# Nanobody design review: a MORN repeat variant from Streptomonospora

Target, a MORN repeat variant from Streptomonospora (possibly a single domain): MGMRVTDADVEQDDDGTVLYRGAPYTGEVVEVAPGGTVVALVTYHRGREHGPWCEWYPDGTPRVEGRVEFGRGAVGTWRTWHANGRLAEEHEFDDLGRRRAERRWDSEGTPTAERVYPDPA

Starting nanobody, numbered sequentially rather than by an antibody scheme: QVQLQESGGGLVQPGGSLRLSCAASGFKLRLYWMSWVRQAPGEGREWVSTISNKGKDTYYADSVKGRFTIARDNVKNTLYLLMDSLKSDDTAVYYCARTIVGSDFILYWGQGTQVTVSS

In silico complex, binder last:
């Protein structure tokens, strides 16, 4: 069962550990725009970012999708979208959080950048 | 919508000081680690400084240690870079950035503010 609270319900200790009612939080923290739309959802385990990371435009269109693993940062595939729903950026990280590739497109779908990173030594 | 807007740049003489500001909107700054990066003409982006979400931990590139101070005001949703003892090598566009902890992935950047150090 995943717990969900808003950004207003949490505090942080000096080390940046996210707390809910004084204890390290496990679950989702959402940010809500004026008008009630959820615009960000970040997942925590024992007060540290770990799990799905999602963001939306105020109209509910996806803006960011990815995953964090504590101690590794961004892992796997991260995607961002233009407000029109077309893919804007795609970033690949390996399971240790090392950058492997990135691709970018303009709002009309035309590729504008691509980079592939060498295998880590 | 997430936006980062930098300000406070300008033309200064060597040895001068500037305070850069970054106003964040569309998200709560206090939840996130933030960084300053800079880009000089014809060069790649250079990491300058990072601050933890509560401000307890601060990190600096060797090129700016002892001269620059990163700060945040989570109530005003604003990030700062206090620059002292400026040198010509500090000339660049400065960007604030929202970063992912433990990663070099910059999720969002601002529009930038120009700092020019010349006599």
């Amino acid at each position: 069962m995943g717990m969900r609270v808003t950004d207003a319900d949490v505090e942080q200790d000096d080390d940046g550990t996210v707390l809910y009612r004084g204890a390290p939080y496990t679950g989702e923290v959402v940010e809500v725009a004026p008008g009630g739309t959820v615009v960000a959802l970040v997942t925590y385990h024992r007060g540290r970012e770990h799990g799905p990371w999602c963001e939306w435009y105020p109209d509910g269109t996806p803006r960011v999708e990815g995953r964090v693993e504590f101690g590794r940062g961004a892992v796997g595939t991260w995607r961002t979208w233009h407000a029109n729903g077309r893919l804007a950026e795609e970033h690949e990280f390996d399971d240790l959080g090392r950058r492997r590739a990135e691709r970018r497109w303009d709002s009309e779908g035309t590729p504008t950048a691509e980079r592939v990173y060498p295998d880590p030594a | 919508q997430v936006q980062l807007q930098e300000s406070g740049g300008g033309l200064v003489q060597p040895g001068g000081s500037l305070r850069l500001s970054c106003a964040a909107s569309g998200f709560k700054l206090r939840l996130y680690w933030m960084s300053w990066v800079r880009q000089a003409p014809g060069e790649g982006r250079e990491w300058v400084s990072t601050i933890s979400n509560k401000g307890k931990d601060t990190y600096y590139a060797d090129s700016v240690k002892g001269r620059f101070t990163i700060a945040r005001d989570n109530v005003k949703n604003t990030l700062y870079l206090l620059m002292d003892s400026l040198k010509s090598d500090d000339t660049a566009v400065y960007y604030c950035a929202r970063t992912i902890v433990g990663s070099d992935f910059i999720l969002y950047w601002g529009q930038g503010t120009q700092v020019t150090v010349s006599s």

All structures and outcomes here are computed predictions, and none has been confirmed by experiment.

## 1. I100Y

Ile100 in the binder's CDR3 rests against target Trp53, Gly73, Ala74 and Trp78. With tyrosine in its place, predicted affinity decreases sharply, and the starting design remains the baseline. Tyr100 still meets both tryptophans but loses Gly73 and Ala74, and contacts shift as far away as CDR1. The ring is probably too bulky to settle where isoleucine does.

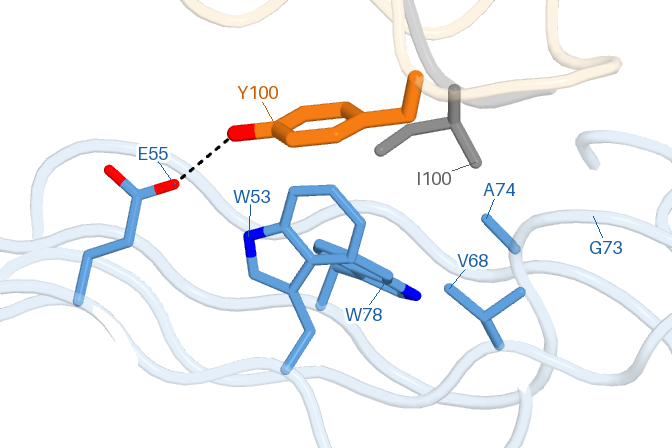
I100Y beside target Trp53, Gly73, Ala74 and Trp78, with the old side chain gray, the new one orange and target residues blue. Only one of the repeated predictions is pictured each time, with dashes for its possible hydrogen bonds; the text goes by what most predictions agree on, which may be fewer bonds.

## 2. R30L and I100N

Arg30 in CDR1 hydrogen-bonds to target Gln12 and to the backbone of Asp7 and Val10, while binder Ile100 covers target Trp53 and Trp78. By the model, this mutant is far less likely to bind. It cannot be placed reliably on the target, so its contacts are unknown. Removing a hydrogen-bond network and making a hydrophobic contact polar could each be costly, and their effects cannot be separated.

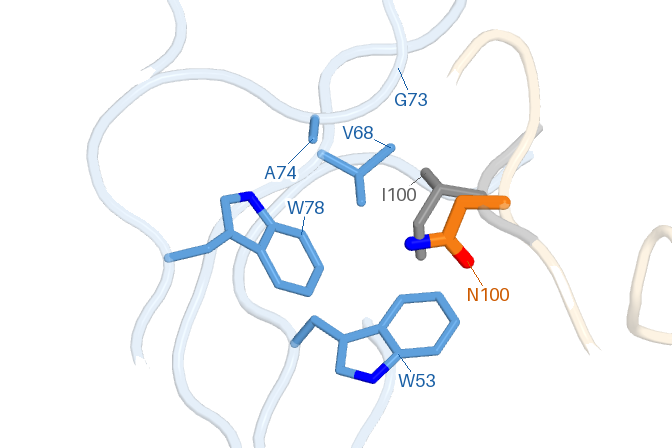
I100N with target Trp53, Val68, Gly73, Ala74 and Trp78.

## 3. I100V and F105L

Both mutations shrink hydrophobic CDR3 residues: Ile100, on target Trp53, Gly73, Ala74 and Trp78, and Phe105, on target Trp78, His91 and Phe93. Predicted affinity increases, and the pair enters the baseline. Val100 gives up only Gly73, and Leu105 keeps the partners of the phenylalanine. Smaller nonpolar groups may fit this aromatic surface more comfortably, though this mutant alone cannot say which mutation matters.

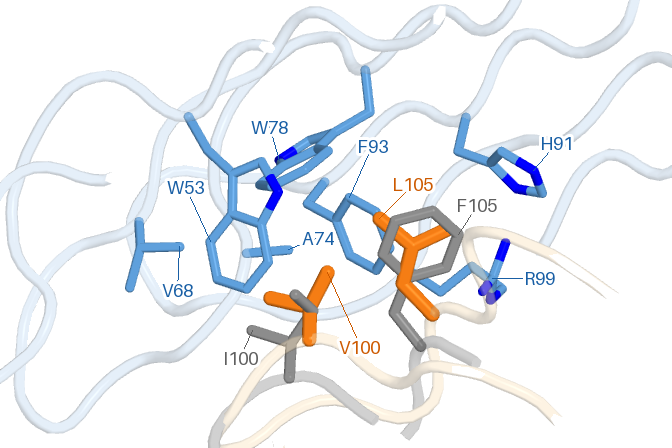
I100V and F105L against target Trp53, Ala74, Trp78, His91 and Phe93.

## 4. L31K and D104Y

Leu31 in CDR1 touches target Asp7, and Asp104 in CDR3 forms a salt bridge with target Arg99. The combination is expected to hurt badly and is dropped. Lys31 pairs with target Glu31, but the binder's Lys28 loses its backbone hydrogen bond to that residue, and its Arg30 lets go of the Asp7 backbone. Tyr104 merely leans on Arg99. The disturbed CDR1, the lost CDR3 charge pair or both could be responsible.

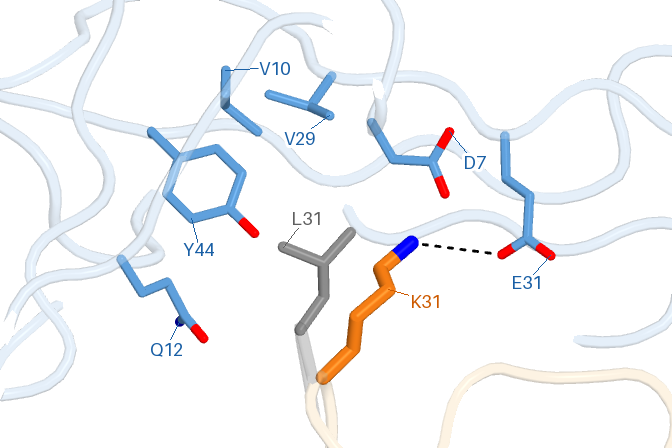
L31K among target Asp7, Val10, Gln12 and Glu31.

## 5. Y32R and S103G

Tyr32 in CDR1 hydrogen-bonds to target Glu31 and lies against Trp53, while Ser103 in CDR3 touches target Ala74. Predicted affinity is essentially unchanged, so the baseline stands. Arg32 forms a salt bridge with Glu31 and still contacts Trp53, and Gly103 only grazes target Gly73. Arginine plausibly does both of tyrosine's jobs, offering a donor to the acid and a flat surface to the ring.

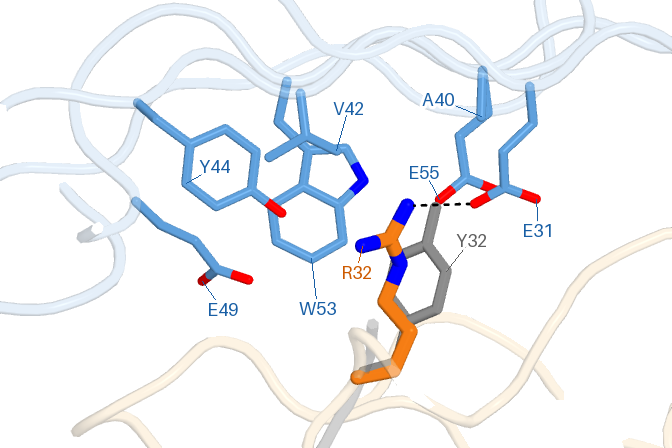
Y32R near target Glu31, Tyr44 and Trp53.

## 6. K28T

Lys28 in CDR1 lies along target Asp7 and Glu31, and its backbone hydrogen-bonds to Glu31. Threonine makes the design more likely to bind, by the model, and is carried forward. Thr28 keeps the backbone bond and adds side-chain hydrogen bonds to both acids. A hydroxyl held close to the main chain seems to suit these carboxylates better than a positive charge on a long, flexible arm.

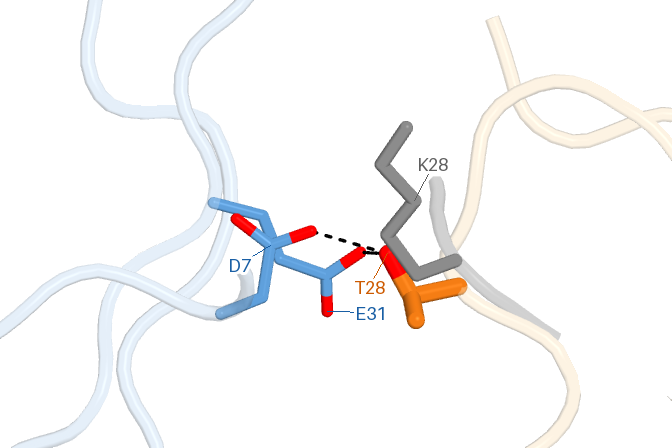
K28T with target Asp7 and Glu31.

## 7. K54A and T99I

Lys54 in CDR2 contacts target Gln12 and Gly16, whereas Thr99 in CDR3 has no consistent partner on the target. Together the mutations are expected to help, and both join the baseline. Ala54 only skims the target stretch from Asp13 to Gly16, and Ile99 just reaches target Trp53. Nearby, binder Arg30 settles against Gln12 and binder Asn53 against Gly16. The benefit may be indirect, through better seating of the loops, and cannot be assigned to either mutation.

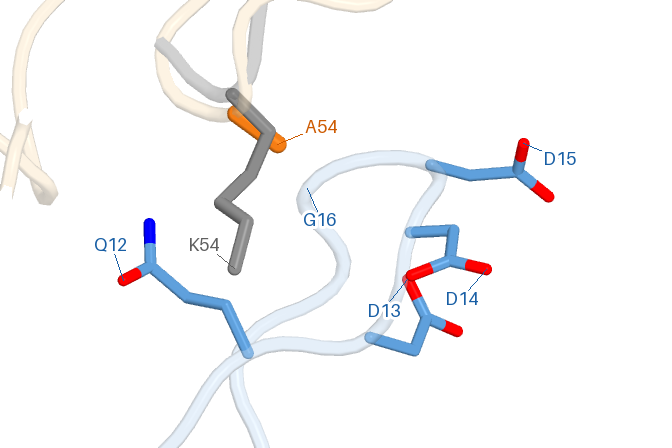
K54A beside the target segment from Gln12 to Gly16.

## 8. L105D

Leu105 in CDR3 sits on the target's Trp78, His91 and Phe93. Aspartate brings a large decrease in predicted affinity. Asp105 forms a salt bridge with target Arg99 but abandons the aromatic patch. An exposed charge pair probably cannot repay the loss of buried nonpolar surface, and the baseline keeps leucine.

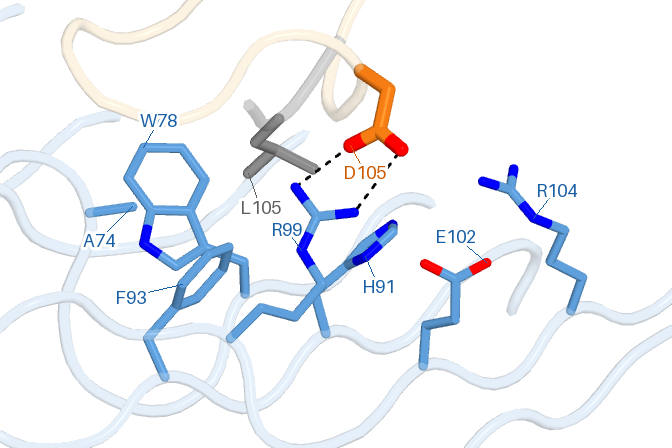
L105D with target Trp78, His91, Phe93 and Arg99.

## 9. L105F

This mutation returns binder Leu105, on target Trp78, His91 and Phe93, to the starting phenylalanine. The model finds the mutant about as likely to bind as the baseline, which is retained. Phe105 covers the same patch and reaches target Ala74, which binder Val100 releases. Either hydrophobe appears adequate. That hints that I100V drove the gain in mutant 3, although the surrounding sequence has since changed.

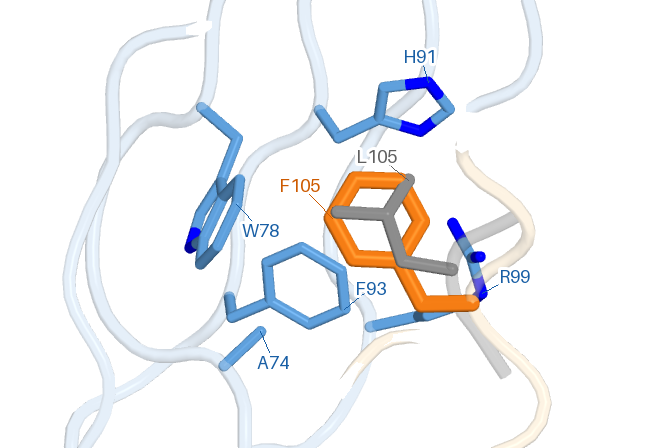
L105F against target Ala74, Trp78, His91 and Phe93.

## 10. G102Y and L105F

Gly102 in CDR3 lightly brushes target Arg72 and Gly73, and binder Leu105 occupies the aromatic patch around target Trp78. Predicted affinity holds steady, and neither mutation is kept. Tyr102 lies along target Gly71 to Gly73 and hydrogen-bonds to the backbone of Gly71 and Arg72. Phe105 behaves as before, but binder Val100 loses target Trp53. The added contacts may be offset by that loss, so a broader interface need not be a better one.

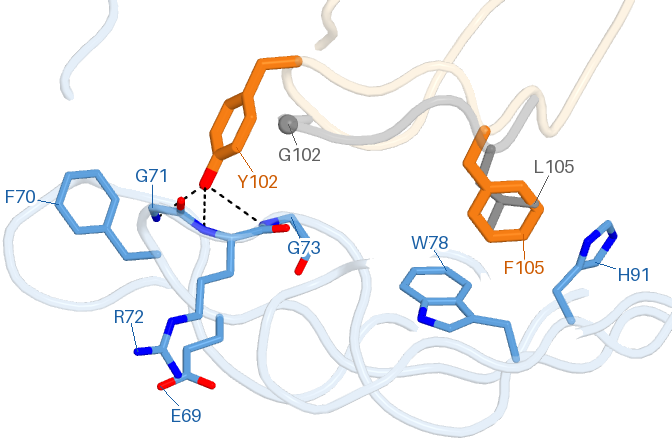
G102Y and L105F with target Gly71, Arg72, Gly73, Trp78 and His91.

## 11. L105S

Serine replaces Leu105, the CDR3 contact with target Trp78, His91 and Phe93. This is expected to hurt severely. Ser105 leaves the patch and hydrogen-bonds to target Glu89. Binder Val100 also parts from target Trp53, and binder Leu107 from Trp78. As with aspartate, a small polar group seems unable to hold this surface, and here the neighboring CDR3 contacts loosen too.

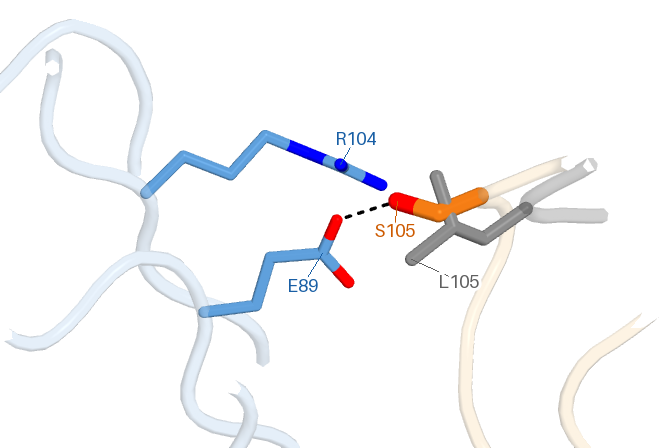
L105S near target Glu89 and Arg104, with the old binder superimposed on the new pose.

## 12. V100Q and S103W

In CDR3, Val100 contacts target Trp53, Ala74 and Trp78, while Ser103 is at the fringe of target Ala74 and Phe93. The mutant is less likely to bind, by the model. Gln100 keeps the tryptophans and hydrogen-bonds to target Glu55 but loses Ala74, and Trp103 finds no stable partner. Some CDR1 and CDR2 packing also slips. A preference for a compact nonpolar residue at position 100 would fit, though the new tryptophan may share the blame.

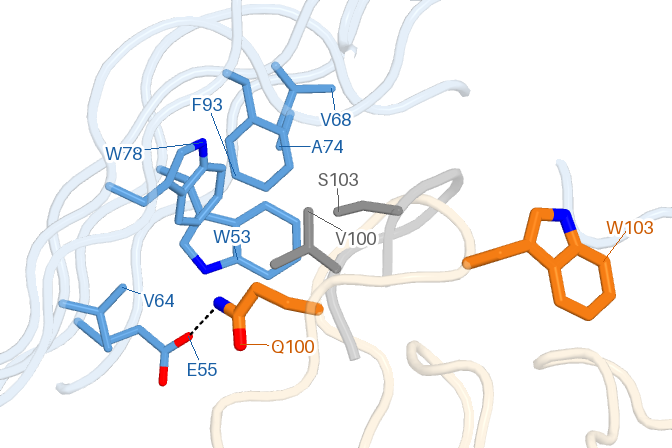
V100Q and S103W with target Trp53, Glu55, Ala74, Trp78 and Phe93.

## 13. L105F and I106V

Leu105 in CDR3 lies on target Trp78, His91 and Phe93, and its neighbor Ile106 makes no lasting contact with the target. The pair is expected neither to help nor to hurt, leaving the baseline in place. Phe105 again adds target Ala74, and Val106 stays out of the interface. Trimming a methyl group there probably costs little because it supports no direct contact.

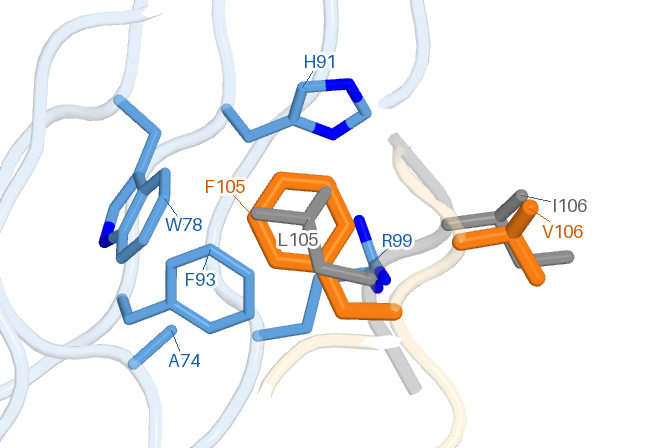
L105F and I106V near target Ala74, Trp78, His91 and Phe93.

## 14. K56S

Lys56 in CDR2 rests on target Asp15 and forms a salt bridge with it. Serine leaves predicted affinity about where it was and is not adopted. Ser56 makes only glancing contact with target Asp14 and Asp15. The bridge appears dispensable, perhaps because water competes well for charges on this target loop.

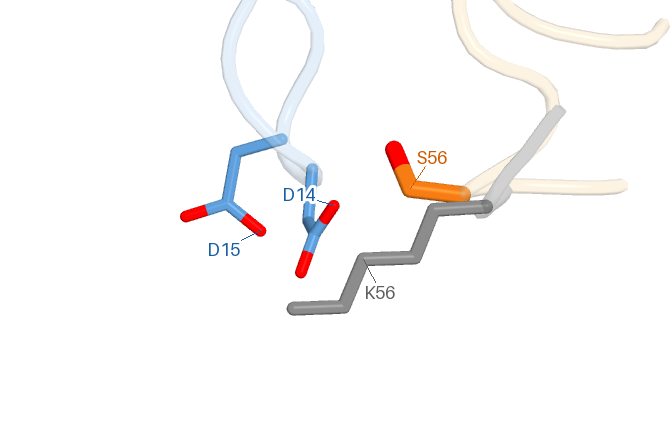
K56S beside target Asp14 and Asp15.

## 15. R30H and L105Y

Arg30 in CDR1 bonds to target Gln12 and the backbone of Asp7 and Val10, and Leu105 in CDR3 covers target Trp78, His91 and Phe93. Predicted affinity decreases. His30 keeps the hydrogen bonds to Gln12 but no longer reaches Asp7 or Val10. Tyr105 retains the aromatic patch, while binder Val100 loses target Trp53. Histidine's shorter reach is a plausible cause, but a cost from the tyrosine cannot be excluded.

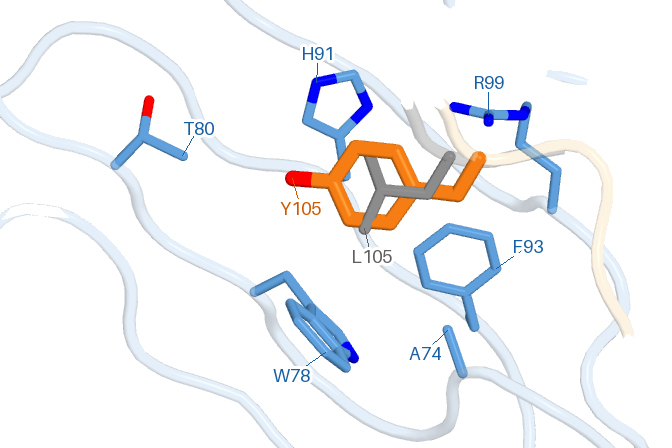
L105Y against target Trp78, His91 and Phe93.

## 16. Y108D

Tyr108 in CDR3 hydrogen-bonds to target Glu55 and lies against both it and Arg63. By the model, aspartate makes no real difference, and tyrosine stays. Asp108 gains a salt bridge with Arg63 but sits near the negative Glu55, while binder Arg98 ends up close to the positive Arg63. Attraction and repulsion may roughly cancel on this patch of mixed charge.

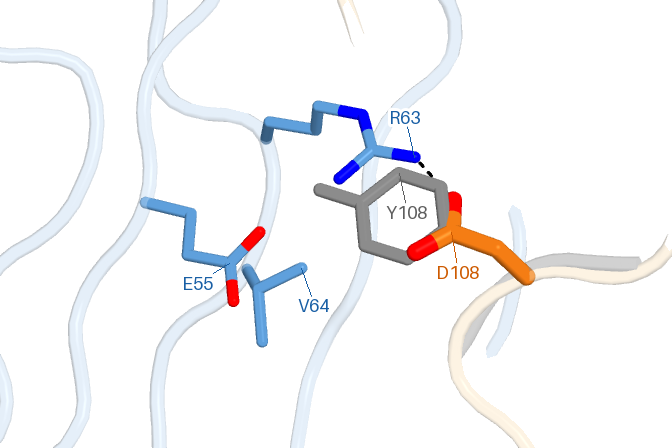
Y108D with target Glu55, Arg63 and Val64.

## 17. R98Y

Arg98, at the base of CDR3, forms a salt bridge with target Glu55. Replacing it makes the design much less likely to bind, by the model. Tyr98 leans on target Trp53 instead. In CDR1, Thr28 loses a hydrogen bond to target Glu31, Tyr32 its packing on the same residue, and Arg30 its packing on target Gln12. Unlike the bridge from binder Lys56, this one seems to help position the wider interface.

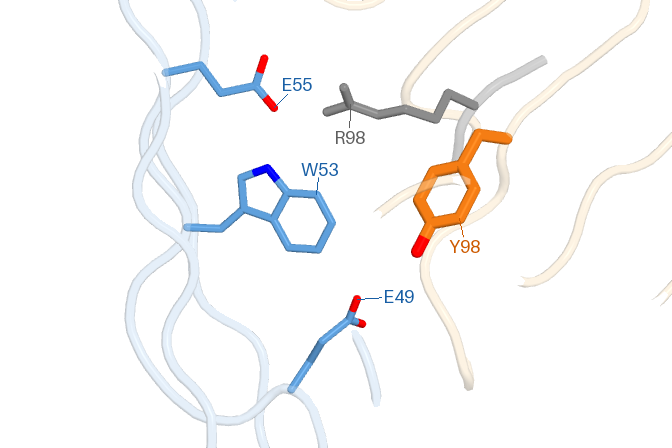
R98Y near target Glu49, Trp53 and Glu55.

## 18. L31M

Leu31 in CDR1 touches target Asp7. With methionine, predicted affinity is much the same, and the baseline is unchanged. Met31 contacts target Val10 instead, and binder Arg30 loses its packing against target Gln12. The position apparently tolerates another nonpolar side chain of similar size, which trades one modest contact for another.

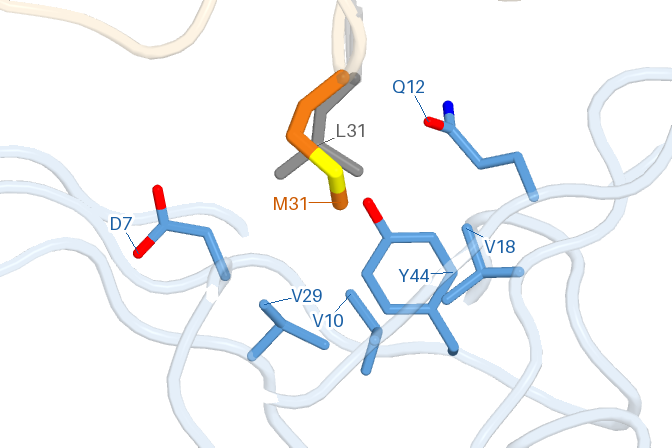
L31M among target Asp7, Val10, Gln12 and Val18.

## 19. N53L and K56L

In CDR2, Asn53 touches target Gly16 and hydrogen-bonds to its backbone, while Lys56 pairs with target Asp15. The two leucines are expected to hurt and are not kept. Leu53 still meets Gly16 and Leu56 rests on target Asp14, but both polar interactions are gone. Since K56S removes the salt bridge harmlessly, the likelier causes are the lost hydrogen bond or the placement of greasy groups against an acidic loop.

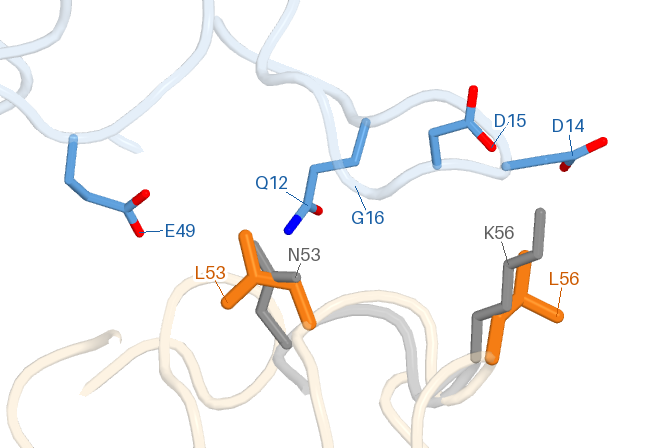
N53L and K56L beside target Asp14, Asp15 and Gly16.

## The resulting design

The best design is mutant 7, which carries K28T, K54A, T99I, I100V and F105L. Its predicted affinity is far higher than that of the starting nanobody, and its interface is modelled with confidence.

Final sequence: QVQLQESGGGLVQPGGSLRLSCAASGFTLRLYWMSWVRQAPGEGREWVSTISNAGKDTYYADSVKGRFTIARDNVKNTLYLLMDSLKSDDTAVYYCARIVVGSDLILYWGQGTQVTVSS

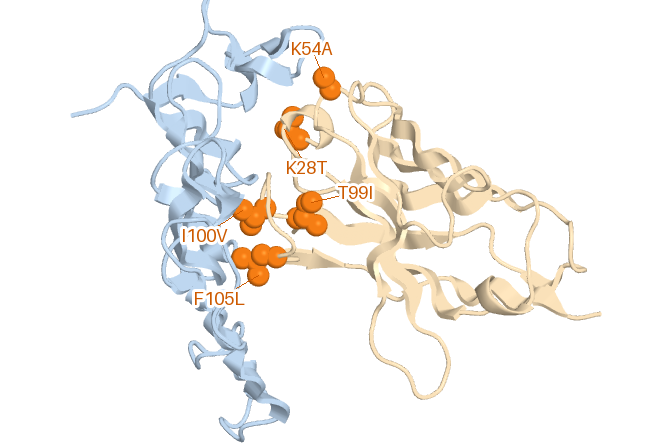
The whole final complex, with the target pale blue, the binder pale orange and side chains that differ from the start as orange spheres.

## What this target wants from a binder

The predictions favor a hydrophobic CDR3 laid across the target's Trp53, Trp78, His91 and Phe93. Binder position 100 does best with a compact, branched residue such as valine. Tyrosine is strongly disfavored there, and both double mutants with a polar amide at that position fare worse. Position 105 calls for a sizeable hydrophobe, either leucine or phenylalanine. Binder Leu107 extends this surface but is untested.

The favored polar contacts are specific. Binder Arg98 pairs with target Glu55, and binder Thr28 bonds to target Asp7 and Glu31, each supported by a single mutation. Binder Arg30 and Asn53 hydrogen-bond to the target backbone and look worth keeping, though that evidence comes only from double mutants. Ala54 and Ile99 in the binder are favored as a pair. Its positions 31, 32, 56, 102, 103, 106 and 108 each accept at least one substitution, alone or paired, with no predicted gain.

The predictions argue against crowding position 100, putting small polar or charged residues at 105, replacing Arg98 with an aromatic, or facing the target's acidic loop with leucines. They also disfavor a new salt bridge or hydrogen bond that comes at the expense of the aromatic packing or the CDR1 hydrogen-bond network.